Substitutions in a nanobody against a putative zinc ribbon domain-containing protein

The target is a putative zinc ribbon domain-containing protein.

Target sequence: MKKYKTCQSCGMPLSKDELGGGTEKDGSKSTKYCSHCYMNGEFTQNITAIEMQKFVQNHMIENMKMPKFIAKFFSRGIPKLERWN

Starting nanobody, numbered sequentially along the chain: ELQLVESGGGLVQAGGSLTVSCAASGFRVSKYNMGWSRQAPGKERELVAGINPDGETVYADTVKGRFTISRDNAKNTLYLQMNSLKPEDTAMYYCARFDKGLNASAKFEYWGQGTQVTVSG

Predicted starting complex, target first:
Amino acid sequence: MKKYKTCQSCGMPLSKDELGGGTEKDGSKSTKYCSHCYMNGEFTQNITAIEMQKFVQNHMIENMKMPKFIAKFFSRGIPKLERWN
Amino acid sequence: ELQLVESGGGLVQAGGSLTVSCAASGFRVSKYNMGWSRQAPGKERELVAGINPDGETVYADTVKGRFTISRDNAKNTLYLQMNSLKPEDTAMYYCARFDKGLNASAKFEYWGQGTQVTVSG
Repeated sequence: MKKYKTCQSCGMPLSKDELGGGTEKDGSKSTKYCSHCYMNGEFTQNITAIEMQKFVQNHMIENMKMPKFIAKFFSRGIPKLERWN
Repeated sequence: ELQLVESGGGLVQAGGSLTVSCAASGFRVSKYNMGWSRQAPGKERELVAGINPDGETVYADTVKGRFTISRDNAKNTLYLQMNSLKPEDTAMYYCARFDKGLNASAKFEYWGQGTQVTVSG
């Protein structure tokens, strides 16, 4: 059984999700997606990989005060996550 | 429990070299965005080098060409090789893990206690 360490939508560590993961249609916990991204078997955000990458990038800049070029560098991996492929 | 422990700091003459290390536990360094930051007295912390899970690296302009970030995945350890050191490189050097996410209430950066690098002369 493959166990993901990070949300395959936004990259957040799944251990940080207070709800223990998103939910499948049958109510069981997702092993791939966090509760902010995935509920009732569906993604909560109908967006592109590039839009998700931008949202994560902006969080790094604003919350972590990360220089823009480093935030862009650290968010490159978002489009490679399983949700987007 | 996540831990980052830096070591290898010390006093070095200007023009010299030094390598600092960061031993990680509780997670695999190869799976996360990792970096080195530094903080001189009275200044804000400055991220000087980063490495992503793919092994690609990024550097601040102030250290580009002189500093090299690397990792040893078998030892779960991050390194910063510092060459051509200058007095302005004097700072506490911190190893860090930077997480991705959208949840504003969660902690997304983890730091070690730091290791002091002092460049004299």

All structures and effects on binding described here are computed by a model, and none is measured.

1. The first step, V58L in the binder's CDR2, is predicted to be severely damaging. V58 rests against F69, I70 and F73 on a target helix, whereas the leucine variant cannot be placed reliably on the target. Leucine is also hydrophobic, so its extra length or different branching is the likely difficulty. The starting design remains the parent sequence.

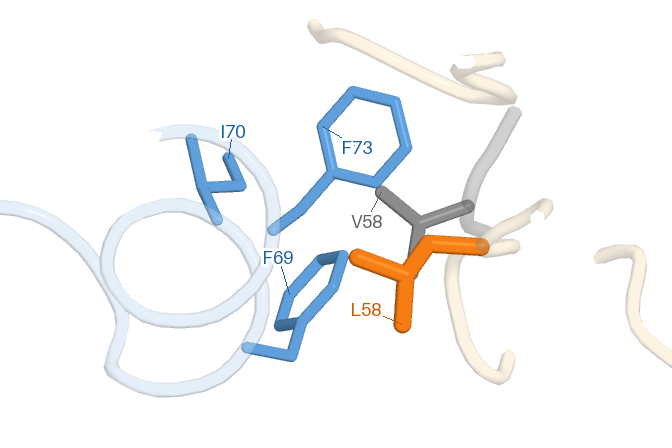
V58L, with the old side chain in gray, the new one in orange and target residues F69, I70 and F73 in blue. Each close-up shows one of several predicted models, with close polar atoms joined by dashes; only those that persist from model to model count as bonds in the text.

2. With M34V in CDR1, the modelled interface deteriorates sharply. The methionine only grazes target F74, yet the valine variant has no dependable binding orientation. Direct contacts do not explain this, although the position usually faces the nanobody core and may support the neighbouring binding residues.

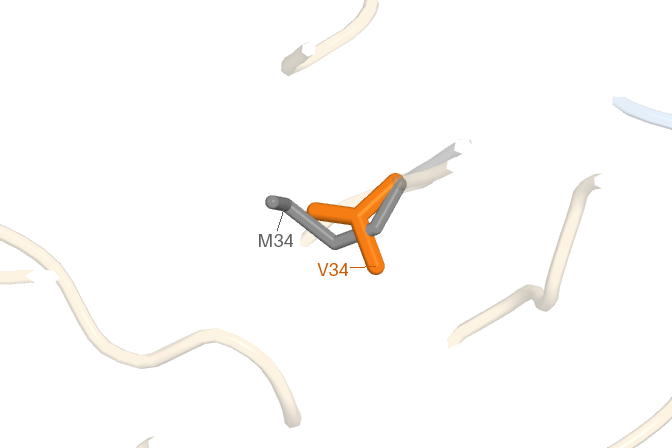
M34V laid onto the parent's pose, with no target residue near enough to be drawn.

3. The predicted effect of F98Q in CDR3 is strongly negative. The phenylalanine ring lies among target M64, M66 and F74, and no convincing complex emerges with glutamine. Methionine and aromatic side chains make good partners for a phenyl ring, while an amide would probably shed water here without gaining hydrogen bonds in return.

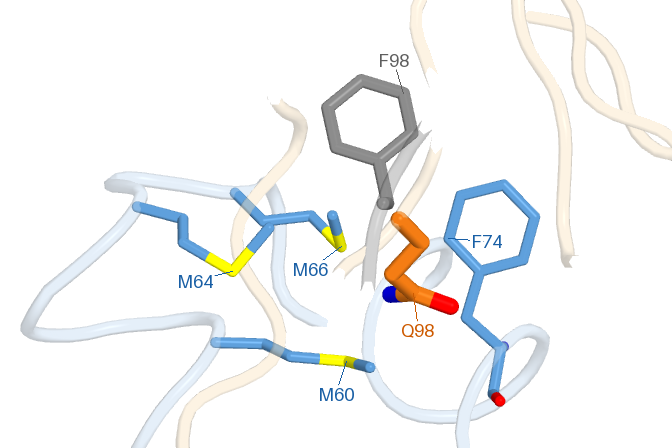
F98Q laid onto the parent's pose, beside target M60, M64, M66 and F74.

4. V58G makes the nanobody far less likely to bind, by the model. Glycine removes the side chain that meets target F69, I70 and F73, and the binding mode becomes uncertain. Together with the leucine result, this suggests that the patch needs a nonpolar partner close to valine in size and shape.

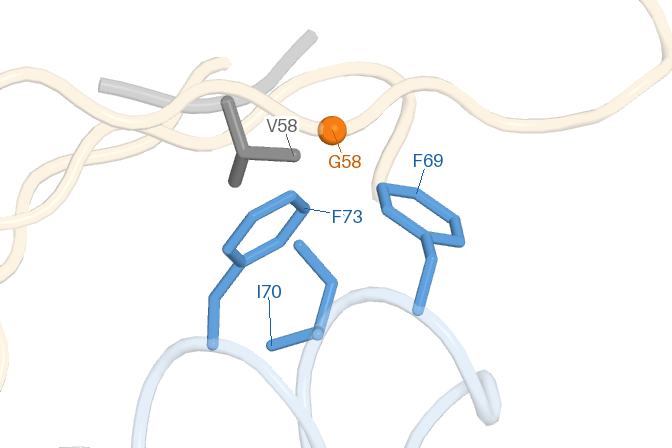
V58G against target F69, I70 and F73.

5. E109D in CDR3 is predicted to be highly damaging. Glutamate lies against target M64, but with aspartate the model settles on no clear arrangement. Since the charge is unchanged, the missing methylene group may matter: a shorter chain offers methionine less nonpolar surface.

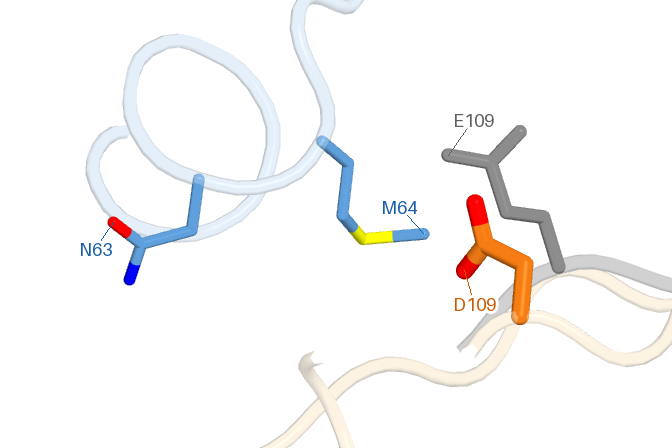
E109D near target N63 and M64.

6. The modelled interface deteriorates greatly with L102T in CDR3. Leucine occupies a hydrophobic site formed by target C10, M52, F55 and V56, and the threonine variant yields no trustworthy complex. A shorter side chain bearing a hydroxyl probably fills this site poorly. The parent sequence is still the starting design.

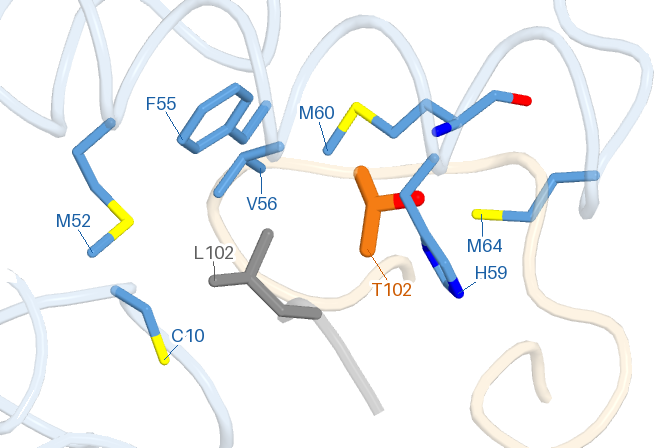
L102T laid onto the parent's pose, among target residues including C10, M52, F55 and V56.

7. With N103S in CDR3, the modelled interface improves. Asparagine only brushes target M12, H36 and H59, whereas serine sits against H36 and forms a hydrogen bond to H59 through its own backbone. The smaller polar side chain may let the loop settle closer to these histidines. N103S enters the parent sequence.

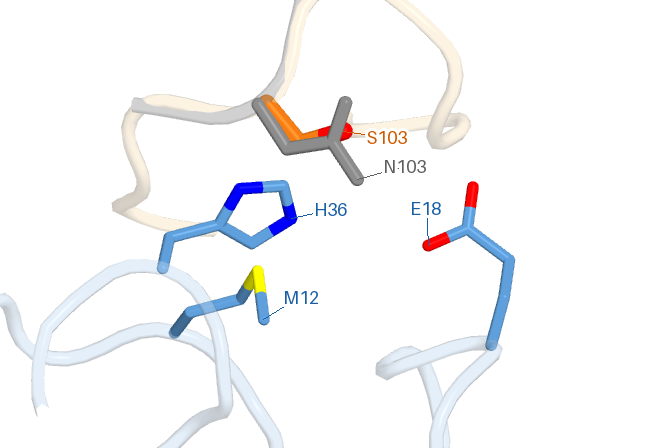
N103S with target M12, E18 and H36.

8. The predicted effect of E109Q is negative. Glutamine preserves glutamate's contact with target M64 and adds a hydrogen bond to its backbone, while binder F98 regains a contact with the same methionine. These apparent gains do not account for the outcome, which may instead reflect the loss of negative charge. E109 stays.

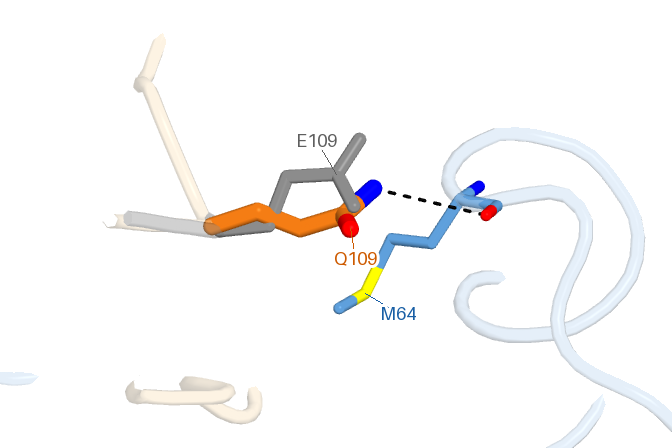
E109Q beside target M64.

9. K100L in CDR3 is predicted to be tolerated, with essentially no net change. Lysine touches target G11, V56, M60 and I78; leucine keeps these partners and adds S75. Meanwhile, binder L102 loses contact with target C10, which may offset the gain. The substitution is not carried forward from this step.

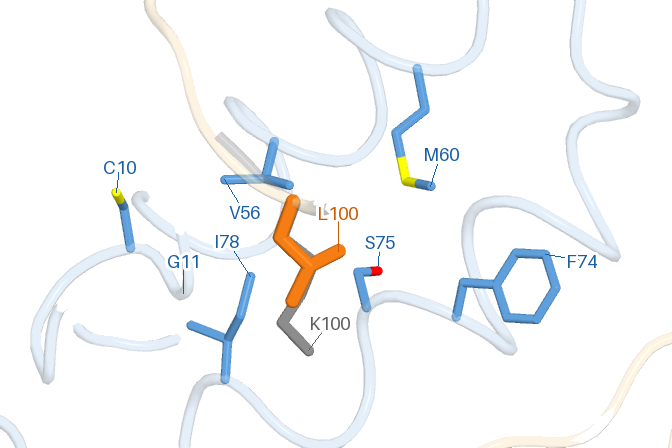
K100L among target residues including G11, V56, M60, S75 and I78.

10. G101E in CDR3 leaves the nanobody much less likely to bind, by the model. The glycine backbone forms a hydrogen bond to target H59, and the glutamate variant has no well-defined position on the target. There may be no room for a charged side chain, or the loop may need a backbone conformation that favors glycine.

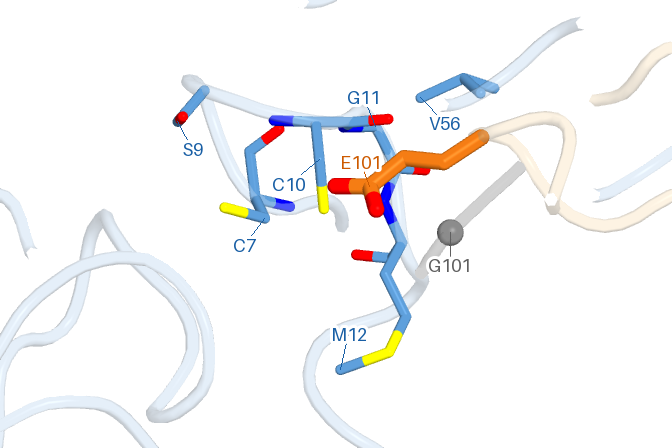
G101E laid onto the parent's pose, near target C7, S9, C10, G11, M12 and V56.

11. E109R has a large negative predicted effect. Where glutamate leans on target M64, arginine gives no credible bound structure. The substitution both reverses the charge and adds bulk. Given the aspartate and glutamine results, this position seems to favor glutamate's particular combination of length and charge.

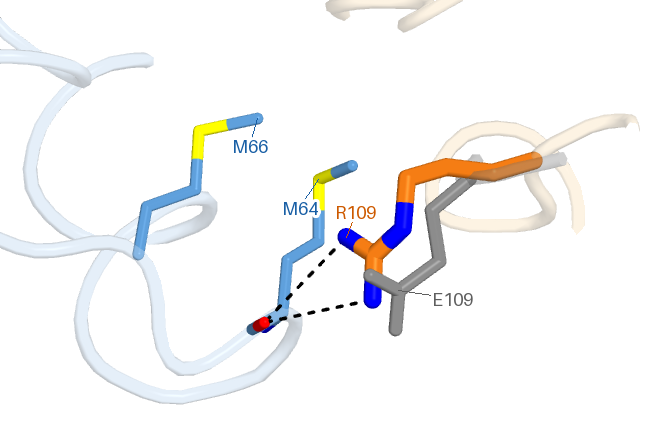
E109R near target M64 and M66.

12. Y59K in the binder's CDR2 is predicted to be neutral. Tyrosine and lysine alike only skim target F69, which probably explains why so different a side chain is accepted. Elsewhere, contact with target H36 passes from binder S103 to L102. The parent sequence keeps its tyrosine.

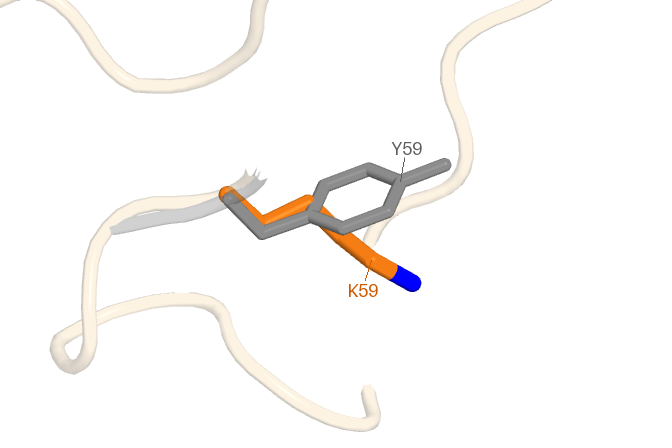
Y59K in the binder, with no target residue close enough to be shown.

13. F108L in CDR3 is predicted to be advantageous. Phenylalanine reaches target M12, H59 and M64, while leucine retains only M12. The reduced contact does not itself explain the improvement, but a smaller hydrophobic side chain may ease crowding between loop and target. F108L joins N103S in the parent sequence.

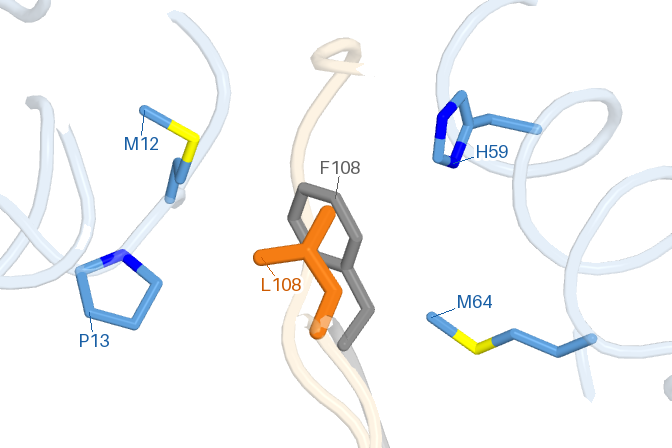
F108L with target M12, P13, H59 and M64.

14. With D99Y in CDR3, the modelled interface deteriorates severely. Aspartate lies against target P13 in the parent, and the tyrosine variant cannot be positioned with confidence. The salt bridge that D99 makes to target K16 in the starting design is already absent, so its loss is not the direct explanation. The ring may be too bulky, or a negative charge near that lysine may still help.

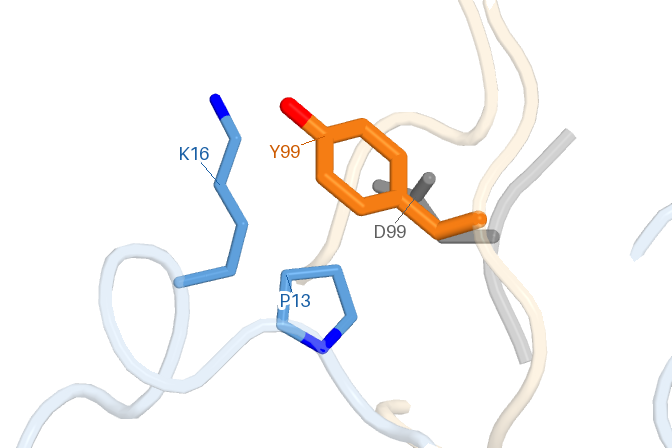
D99Y beside target P13 and K16.

15. K100L, now made in the parent containing L108, renders the nanobody more likely to bind, by the model. Leucine again keeps lysine's contacts with target G11, V56, M60 and I78 and adds S75, but this time binder L102 holds on to target C10. An uncharged side chain plausibly suits this largely nonpolar site. The parent differs from that of step 9 only by F108L, so the benefit appears to depend on that substitution. K100L is carried forward.

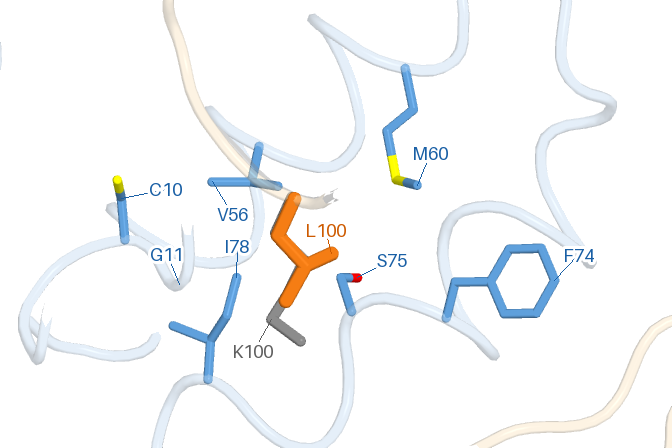
K100L surrounded by target residues including C10, G11, V56, M60, S75 and I78.

16. L108V is predicted to be very damaging. Leucine contacts target M12, whereas valine loses it and makes only glancing contact with target M64 and M66. The hydrogen bonds from the binder's L102 backbone to target H59 and from binder Y110 to target K16 also disappear. A salt bridge from binder D99 to target K16 and a contact between binder L100 and target F74 do not compensate. Valine is probably too short, or branched too near the backbone, to seat the loop as leucine does. L108 is retained.

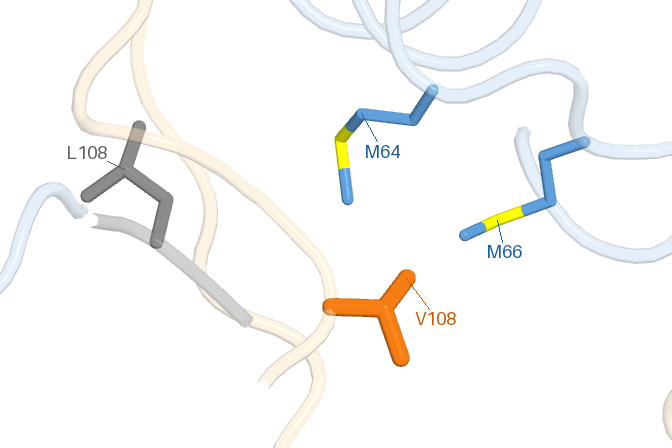
L108V near target M64 and M66, with the parent binder laid onto the variant's pose.

The best design is the product of step 15. It carries K100L, N103S and F108L, and its modelled interface is confidently placed and greatly improved over that of the starting nanobody.

Final sequence: ELQLVESGGGLVQAGGSLTVSCAASGFRVSKYNMGWSRQAPGKERELVAGINPDGETVYADTVKGRFTISRDNAKNTLYLQMNSLKPEDTAMYYCARFDLGLSASAKLEYWGQGTQVTVSG

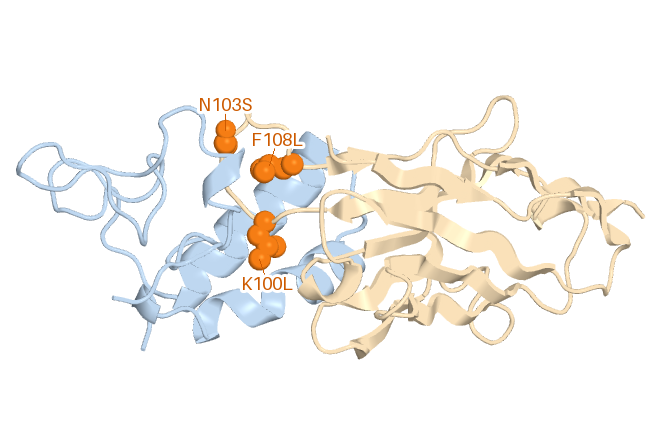
The whole final complex, with the target in pale blue, the binder in pale orange and the side chains that differ from the start as orange spheres.

Against this target, the predictions favor closely fitted hydrophobic side chains. In CDR3, F98 supplies an aromatic ring to target M64, M66 and F74, and L102 fills the site at target C10, M52, F55 and V56. Leucine at binder position 108 meets target M12 and is preferred to both phenylalanine and valine. With it in place, leucine is also preferred to lysine at position 100, beside target V56, M60 and I78. In CDR2, the compact V58 suits target F69, I70 and F73.

Polar contacts complete the modelled interface. The small S103 and the backbone of L102 in the binder engage target H59, and S103 also bonds to target H36. Binder N33 forms a hydrogen bond to the backbone of target F74, and binder E56, S105 and Y110 pair with target R76, E18 and K16, respectively, although none of these last positions is tested by substitution.

The predictions also favor keeping the binder's M34, D99, G101 and E109, while its position 59 accepts lysine. They argue against polar replacements at 98 and 102, against enlarging or removing the side chain at 58, and against changing length or charge at 109. Chemical similarity is a poor guarantee here, since a difference of one methylene group at binder position 58, 108 or 109 is enough to make predicted binding far worse.